# Reshaping a minibinder against a cyanobacterial TPR protein

The surface this binder covered was mostly helical, on a tetratricopeptide TPR_2 repeat protein from Nostocales. It offered two greasy patches, one built around a pair of tryptophans and the other around a leucine and a phenylalanine, with charged side chains scattered along their edges. The binder was a 91-residue helical miniprotein.

Target sequence: MEHFPDIERGCQVSEQGTKLQPQLADTWLRHSQVLILARKHREALEALKKAWELLADCGYLQSVPAAFWLGESYRVLKNAKASKRWWEVAAQGCQELRLFNPAMADYWLGRVDVSLGG

Starting binder: SSLREYQNKYGQKAISNPEILSEYIEKLKELLEELKEEEKNASPEEKKELKKQIKEAKEEIEVTEDYKKNGKAGFMEKKKKKRKKILKETQ

Here is the predicted structure of the unmutated complex.
């Protein structure tokens, strides 16, 4: 997470990352996190969708955080059905993540379990 | 739990060593059978928790066997297709 005293400038910096390396899911994930901090949830949702699309081709380990934040963005935007679906996707991804990194799987499953109501 | 203990002991070592991966699967199957045996004599409250642990062990076995069967590349390709399908379902 980048630390900016001016969140609007932070959004500009993270957006620049997506312009410089638009094919890297990490730039879109980072931009989405800054947008969430700025409470720009519709924009964050679009950045997360782009990140997910890119992760579908190359990135495995980031798919759980991406799905988690998609769920959170849909929750804030009052789409409970999509929110629940994406949190379920994140939980399923934790099973796969656990083979490679059980500590991270525990962390994200804990986050997802809270979001799904336990 | 015993599942977490096995995950910590074998985890990332298993993905790089076929012998460790096979041992991990064997231990998970042993754990699953121990949990099933415990469930037979458990109180209703204990059965609820044991059924959760049994489900988790079965899922770990399934994922780990899939990795063993398909290798890293095949495992990743299968999950890539699933991720693309999920995005289409939610658009």

The binder's fourth helix ran from the target's L99 and F100, past A56 and D57, to W52 and W86. Its first and third helices met the target around Q95 to F100. Every structure and binding effect described here was computed, not measured. Each step applied one or two swaps to the baseline, meaning the best design up to that point.

Step 1. The first swaps were K to L at position 82 and R to K at position 83. K82 had grazed the target's Q92 and E96, while R83 lay against W52 and A56 and hydrogen-bonded to W52 and the L55 backbone. With both swaps, the binder appeared in the model to bind less tightly. It had no reliable placement, so neither swap could be singled out, though lysine lacks the broad, flat tip that arginine can lay against a surface.

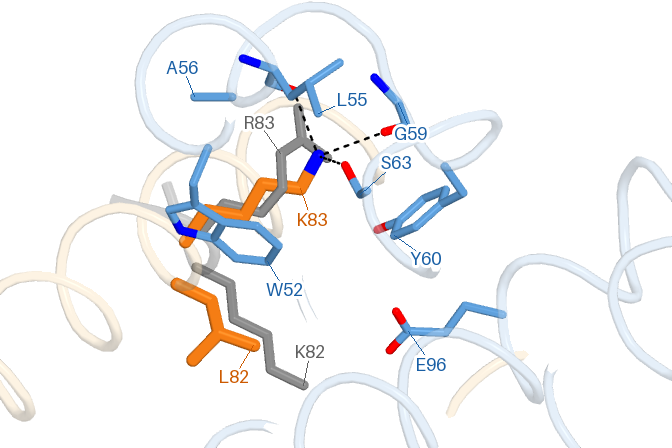
R to K at 83 and K to L at 82 near the target's W52, L55, A56 and E96, with old side chains gray, new ones orange and target residues blue. The close-ups each come from a single predicted structure, whose polar contacts are dashed; the text follows the consensus of the predictions, so the two can differ.

Step 2. Next came M to L at position 76, where the methionine rested on the target's Y60 and F100. This variant was predicted to engage the target about as strongly as the baseline, which stayed in place. Leucine only brushed Y60, so methionine's particular contacts seemed dispensable, at least with another greasy residue there.

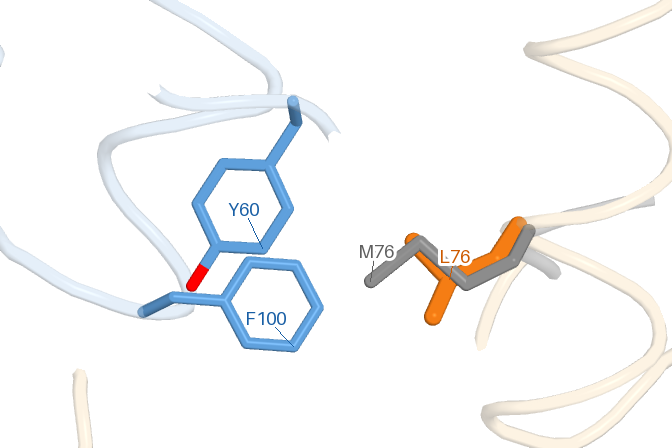
M to L at 76, with the target's Y60 and F100.

Step 3. This step paired R to Y at position 83 with T to V at position 90. R83 sat on the target's W52 and A56, and T90 touched R85 and hydrogen-bonded to W86. The binder bearing both was expected to stick about as well as the baseline, and was not kept. Tyrosine preserved the W52 and A56 contacts and added a hydrogen bond to S63. Valine gave up the bond to W86 but nestled against A82, R85 and W86. Similar shapes plausibly did similar jobs.

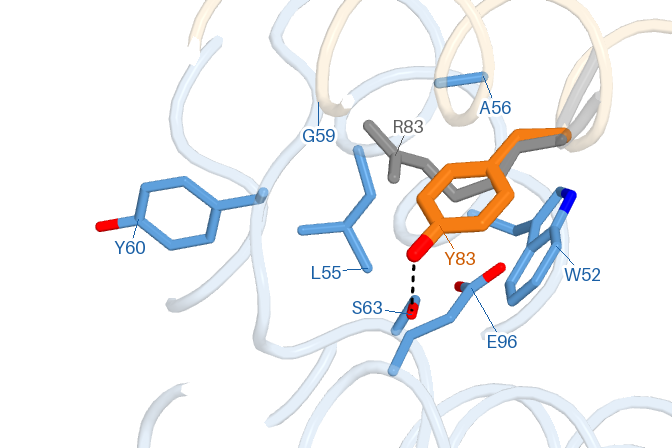
R to Y at 83, with the target's W52, L55, A56 and S63.

Step 4. The swap was I to V at position 15, which leaned on the target's L99 and F100. The calculation suggested essentially unchanged binding, and the baseline stood. Valine reached both residues, so isoleucine's extra carbon apparently added little.

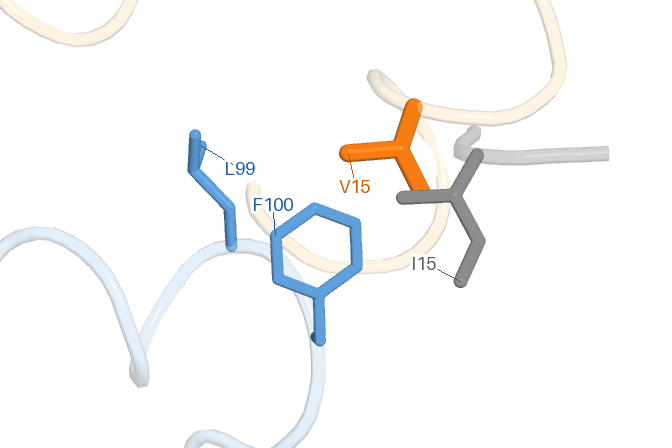
I to V at 15, with the target's L99 and F100.

Step 5. Here R to F at position 4 joined R to K at position 83. R4 formed a salt bridge with the target's D106 while sitting near the like-charged R98, and R83 covered W52 and A56. With these swaps, predicted binding weakened. The model could not settle on an arrangement. Lysine at 83 had now featured in two setbacks, which made it a suspect, though it was never tested alone.

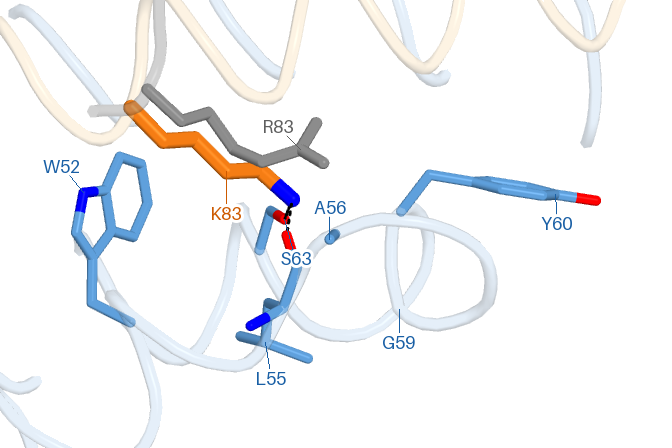
R to K at 83, with the target's W52, L55 and A56.

Step 6. K to I at position 80 replaced a lysine lying across the target's A56 and D57. The variant was predicted to engage the target less strongly than the baseline. Its docking was too uncertain to show contacts, but a short, branched hydrocarbon probably made a poor neighbor for the acidic D57.

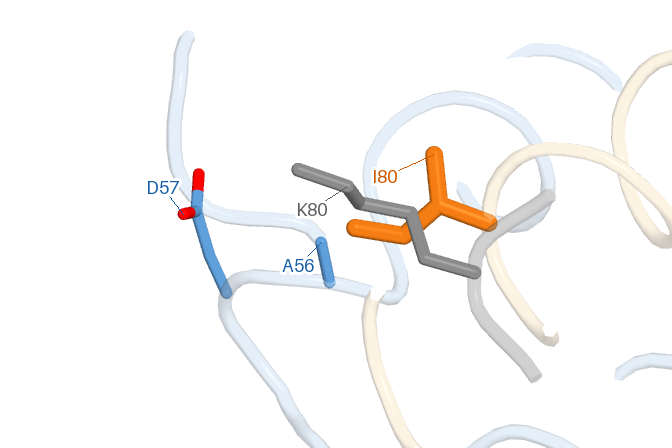
K to I at 80, with the target's A56 and D57.

Step 7. The swaps were E to K at position 60 and L to K at position 87. E60 skimmed the target's Q95 and R98, and L87 was tucked against W52, E53 and W86. The binder bearing both was expected to stick worse than the baseline. No dependable complex emerged. Either lysine might have been responsible, one by approaching the positive R98, the other by pushing a charge between two tryptophans.

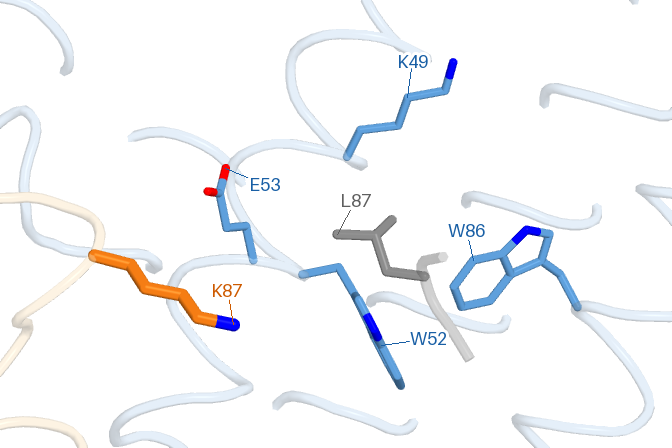
L to K at 87, with the variant overlaid on the earlier design's pose beside the target's W52, E53 and W86.

Step 8. Q to Y at position 7 came with L to E at position 87. Q7 touched the target's R98, and L87 occupied the tryptophan patch. Modelling suggested poorer binding, again without a trustworthy placement. Both charges tried at 87 had accompanied a loss, hinting that the site preferred a hydrophobic residue, although each came with a second swap.

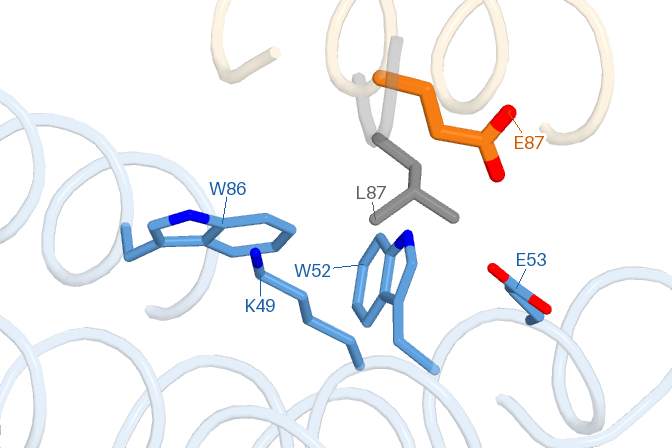
L to E at 87, with the target's K49, W52, E53 and W86.

Step 9. E to I at position 89 changed a residue that formed a salt bridge with the target's R85. With isoleucine, the modelled binder appeared to bind less tightly. Its position on the target became uncertain. Isoleucine cannot pair with arginine, so that bridge may have helped anchor the end of the helix.

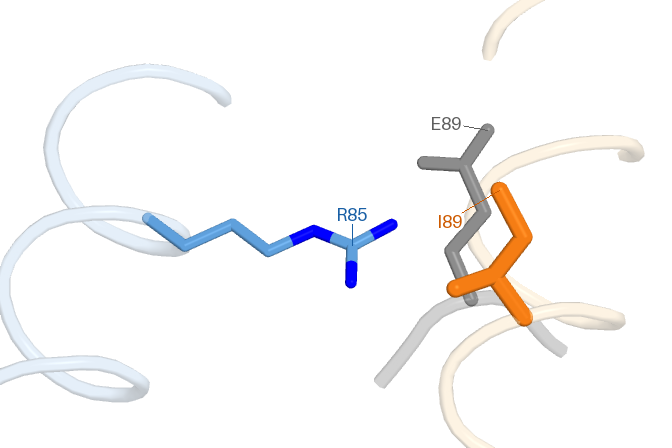
E to I at 89, with the target's R85.

Step 10. The swap was F to R at position 75, whose ring pressed against the target's E96 and F100. This variant was computed to engage the target less strongly than the baseline. No convincing fit was found. Arginine might have paired with E96, but a large nonpolar surface beside F100 seemingly mattered more.

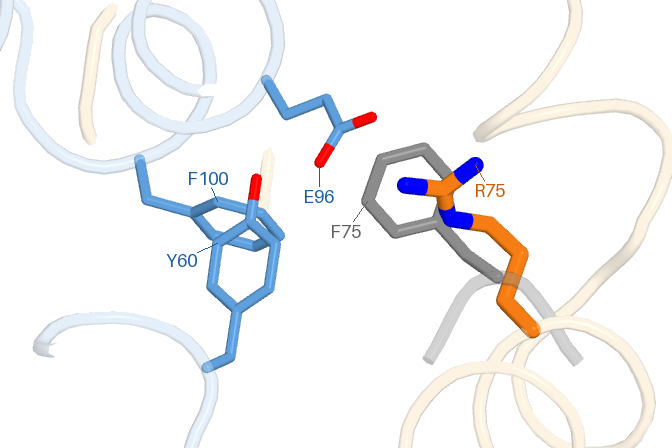
F to R at 75, with the variant overlaid on the earlier design's pose beside the target's Y60, E96 and F100.

Step 11. This step combined G to A at position 11 with E to S at position 59. G11 scarcely reached the target's L99, while E59 lay against Q95 and hydrogen-bonded to it. The binder bearing both was predicted to stick far better, and became the baseline. Alanine lightly touched R98 and L99, serine kept a hydrogen bond to Q95, and the binder's K52 gained a salt bridge to the target's D113. Alanine may have steadied the first helix, or serine may have relieved crowding, but their effects could not be separated.

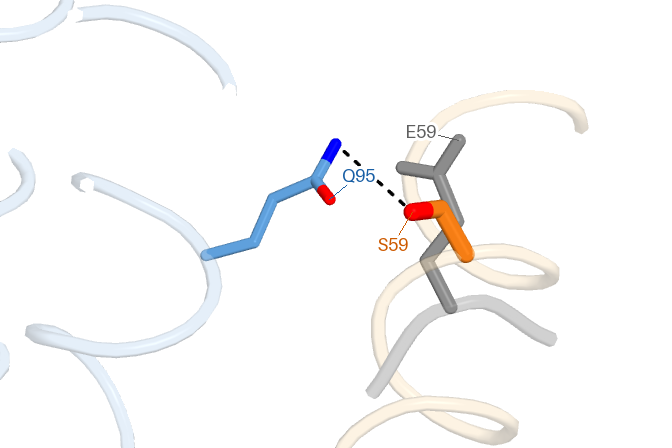
E to S at 59, with the target's Q95.

Step 12. The swaps were R to E at position 4 and R to Y at position 83. R4 now rested on the target's R98 as well as bridging to D106, and R83 still covered W52 and A56. The calculation suggested far poorer binding. Glutamate faced the like-charged D106, and the binder's F75 and M76 lost their hold on F100. Tyrosine made much the same contacts as in step 3, so repulsion at position 4 was the likelier cause.

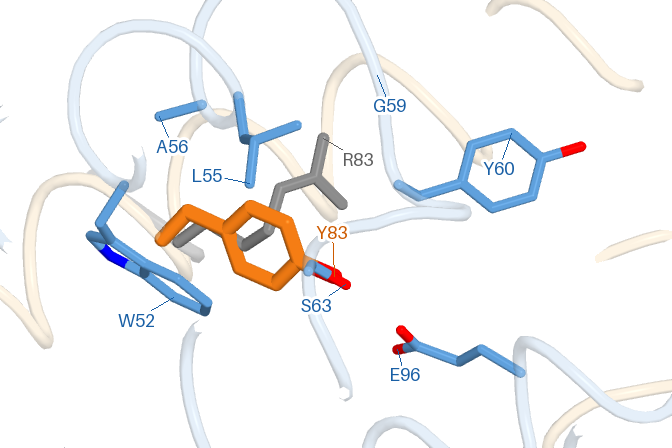
R to Y at 83, with the target's W52, A56 and S63.

Step 13. E to I at position 60 was paired with I to W at position 86. E60 now lay against the target's Q95 and R98, and the binder's I86 against the target's W86 and V89. With these swaps, predicted binding was far weaker. Isoleucine at 60 retained only R98, the new tryptophan retained only V89, and hydrogen bonds to Q92 and Q95 disappeared elsewhere. The bulky ring may have wedged the helices apart, though position 60 could have contributed.

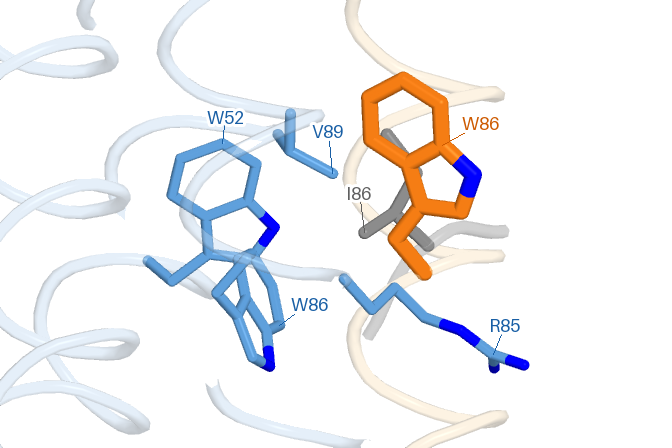
I to W at binder position 86, with the target's W52, R85, W86 and V89.

Step 14. This time R to Y at position 4 accompanied R to Y at position 83. The arginines had contacted the target's R98 and D106, and W52 and A56, respectively. The variant was predicted to engage the target about as strongly as the baseline, and was set aside. Y4 lay on R98 and L109, while Y83 kept W52 and A56 and hydrogen-bonded to E96. Only position 4 differed from step 12, which pinned that loss on glutamate. The D106 bridge itself seemed replaceable.

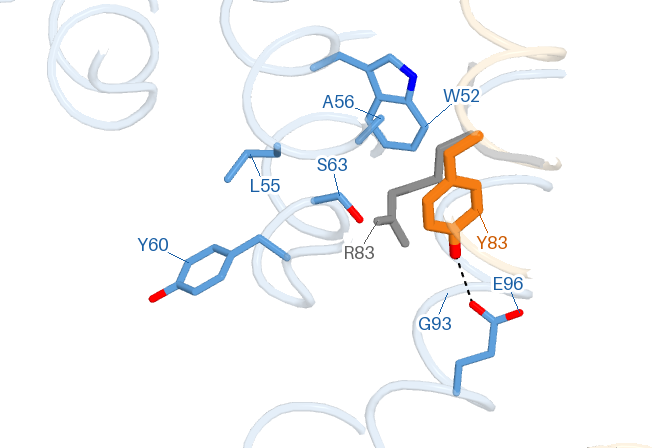
R to Y at 83, with the target's W52, A56 and E96.

Step 15. The swaps were S to D at position 59 and T to A at position 64. S59 hydrogen-bonded to the target's Q95, and T64 touched L99. The binder bearing both was expected to stick about as well as the baseline, so neither was carried forward. Aspartate met Q95 without the hydrogen bond, and alanine only grazed L99, though the binder's A11 moved closer to it. An acid was evidently tolerated at 59, so any benefit from removing glutamate perhaps concerned length more than charge.

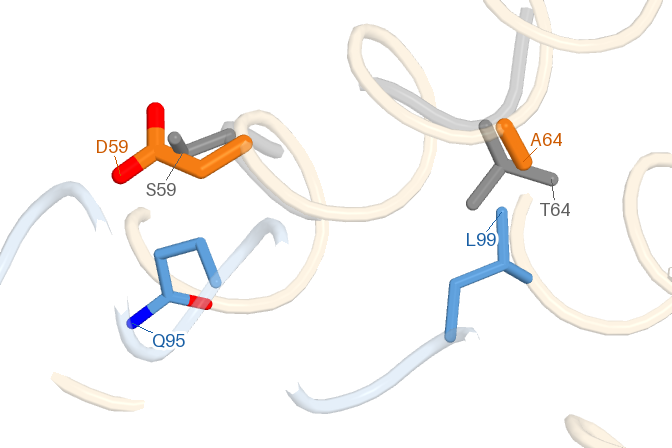
S to D at 59 and T to A at 64, with the target's Q95 and L99.

Step 16. M to S at position 76 replaced a side chain resting on the target's F100. Modelling suggested far poorer binding. Serine made no lasting contact, the binder's F75 shifted toward A56 and Y60, and the bridge to D113 vanished. Since leucine had been tolerated with little contact, hydrophobic bulk here may have helped to seat the helix.

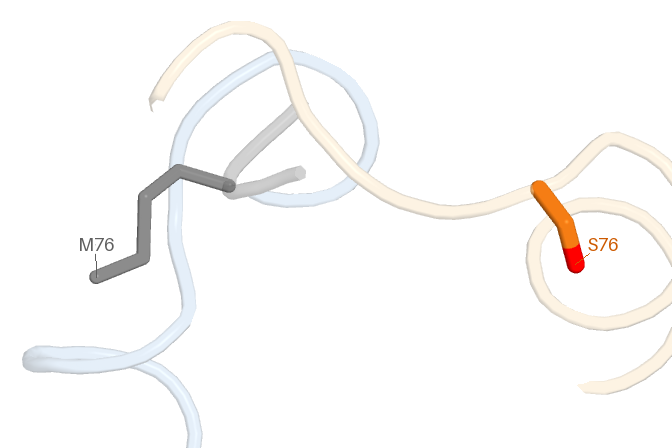
M to S at 76, with the old binder overlaid on the new pose and no target residue near enough to draw.

Step 17. F to V at position 75 came with K to R at position 80. F75 covered the target's E96, L99 and F100, while K80 lay on D57 and hydrogen-bonded to its backbone. With both swaps, the modelled binder appeared to bind far less tightly. Valine merely brushed Y60, arginine merely brushed A56, and the binder's M76 slipped off F100. Both positions had been sensitive alone, so either swap could have loosened this stretch.

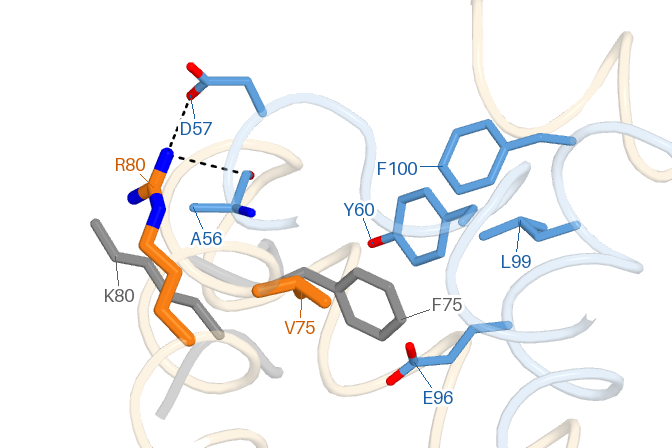
F to V at 75 and K to R at 80, with the target's A56, D57, Y60, E96, L99 and F100.

Step 18. The swaps were I to A at position 15 and E to Q at position 60. I15 leaned on the target's L99 and F100, and E60 on Q95 and R98. This variant was predicted to engage the target more strongly, and became the baseline. Alanine kept L99 and glutamine kept R98. Meanwhile the binder's A11 settled against R98, its E56 formed a salt bridge with R98, and its K72 reached F100. The pair may have let the helices reseat, but neither could take the credit alone.

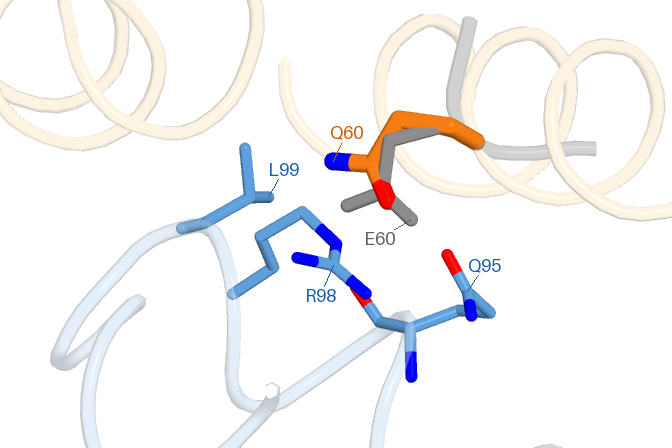
E to Q at 60, with the target's Q95, R98 and L99.

Step 19. Q to M at position 7 changed a residue lying against the target's R98. The binder bearing methionine was expected to stick better than the baseline, and replaced it. Methionine kept the R98 contact, while the binder's R4 left D106 and came to rest on L109. A flexible, nonpolar chain plausibly suited the hydrocarbon stem of R98, although the contacts alone did not explain the gain.

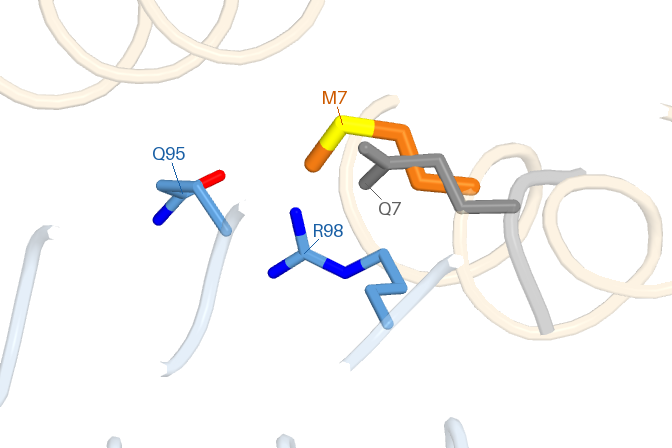
Q to M at 7, with the target's Q95 and R98.

The design from step 19 was the best overall, with a confidently modelled interface and far better predicted binding than the start. It carried five swaps: Q to M at 7, G to A at 11, I to A at 15, E to S at 59 and E to Q at 60.

Final binder: SSLREYMNKYAQKAASNPEILSEYIEKLKELLEELKEEEKNASPEEKKELKKQIKEAKSQIEVTEDYKKNGKAGFMEKKKKKRKKILKETQ

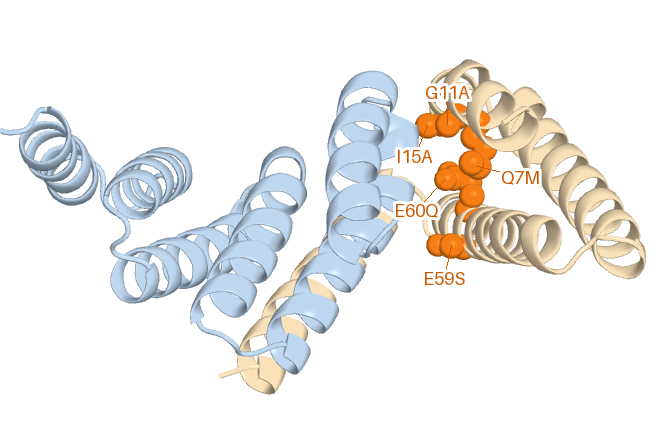
The final complex, with the target pale blue, the binder pale orange and side chains that differ from the start shown as orange spheres.

So what did this target want? The predictions favored leaving the binder's fourth helix intact as the anchor. Single swaps supported a large nonpolar residue such as phenylalanine at 75 and hydrophobic bulk at 76 beside the target's F100, lysine at 80 beside D57, and glutamate at 89 opposite R85. Paired swaps pointed, less firmly, to arginine or tyrosine at 83 and to medium-sized hydrophobic residues at 86 and 87 against the target's tryptophans.

The predicted gains came in the binder's first and third helices, facing the target from Q92 to F100. There the models favored methionine at 7, alanine at 11 and 15, a short polar residue at 59 and glutamine at 60, although only the methionine was tested alone. They argued against glutamate at 4 near the target's D106, serine at 76, arginine at 75 and isoleucine at 80 or 89. More tentatively, they also disfavored valine at 75, arginine at 80, lysine at 83, tryptophan at 86 and either charge at 87.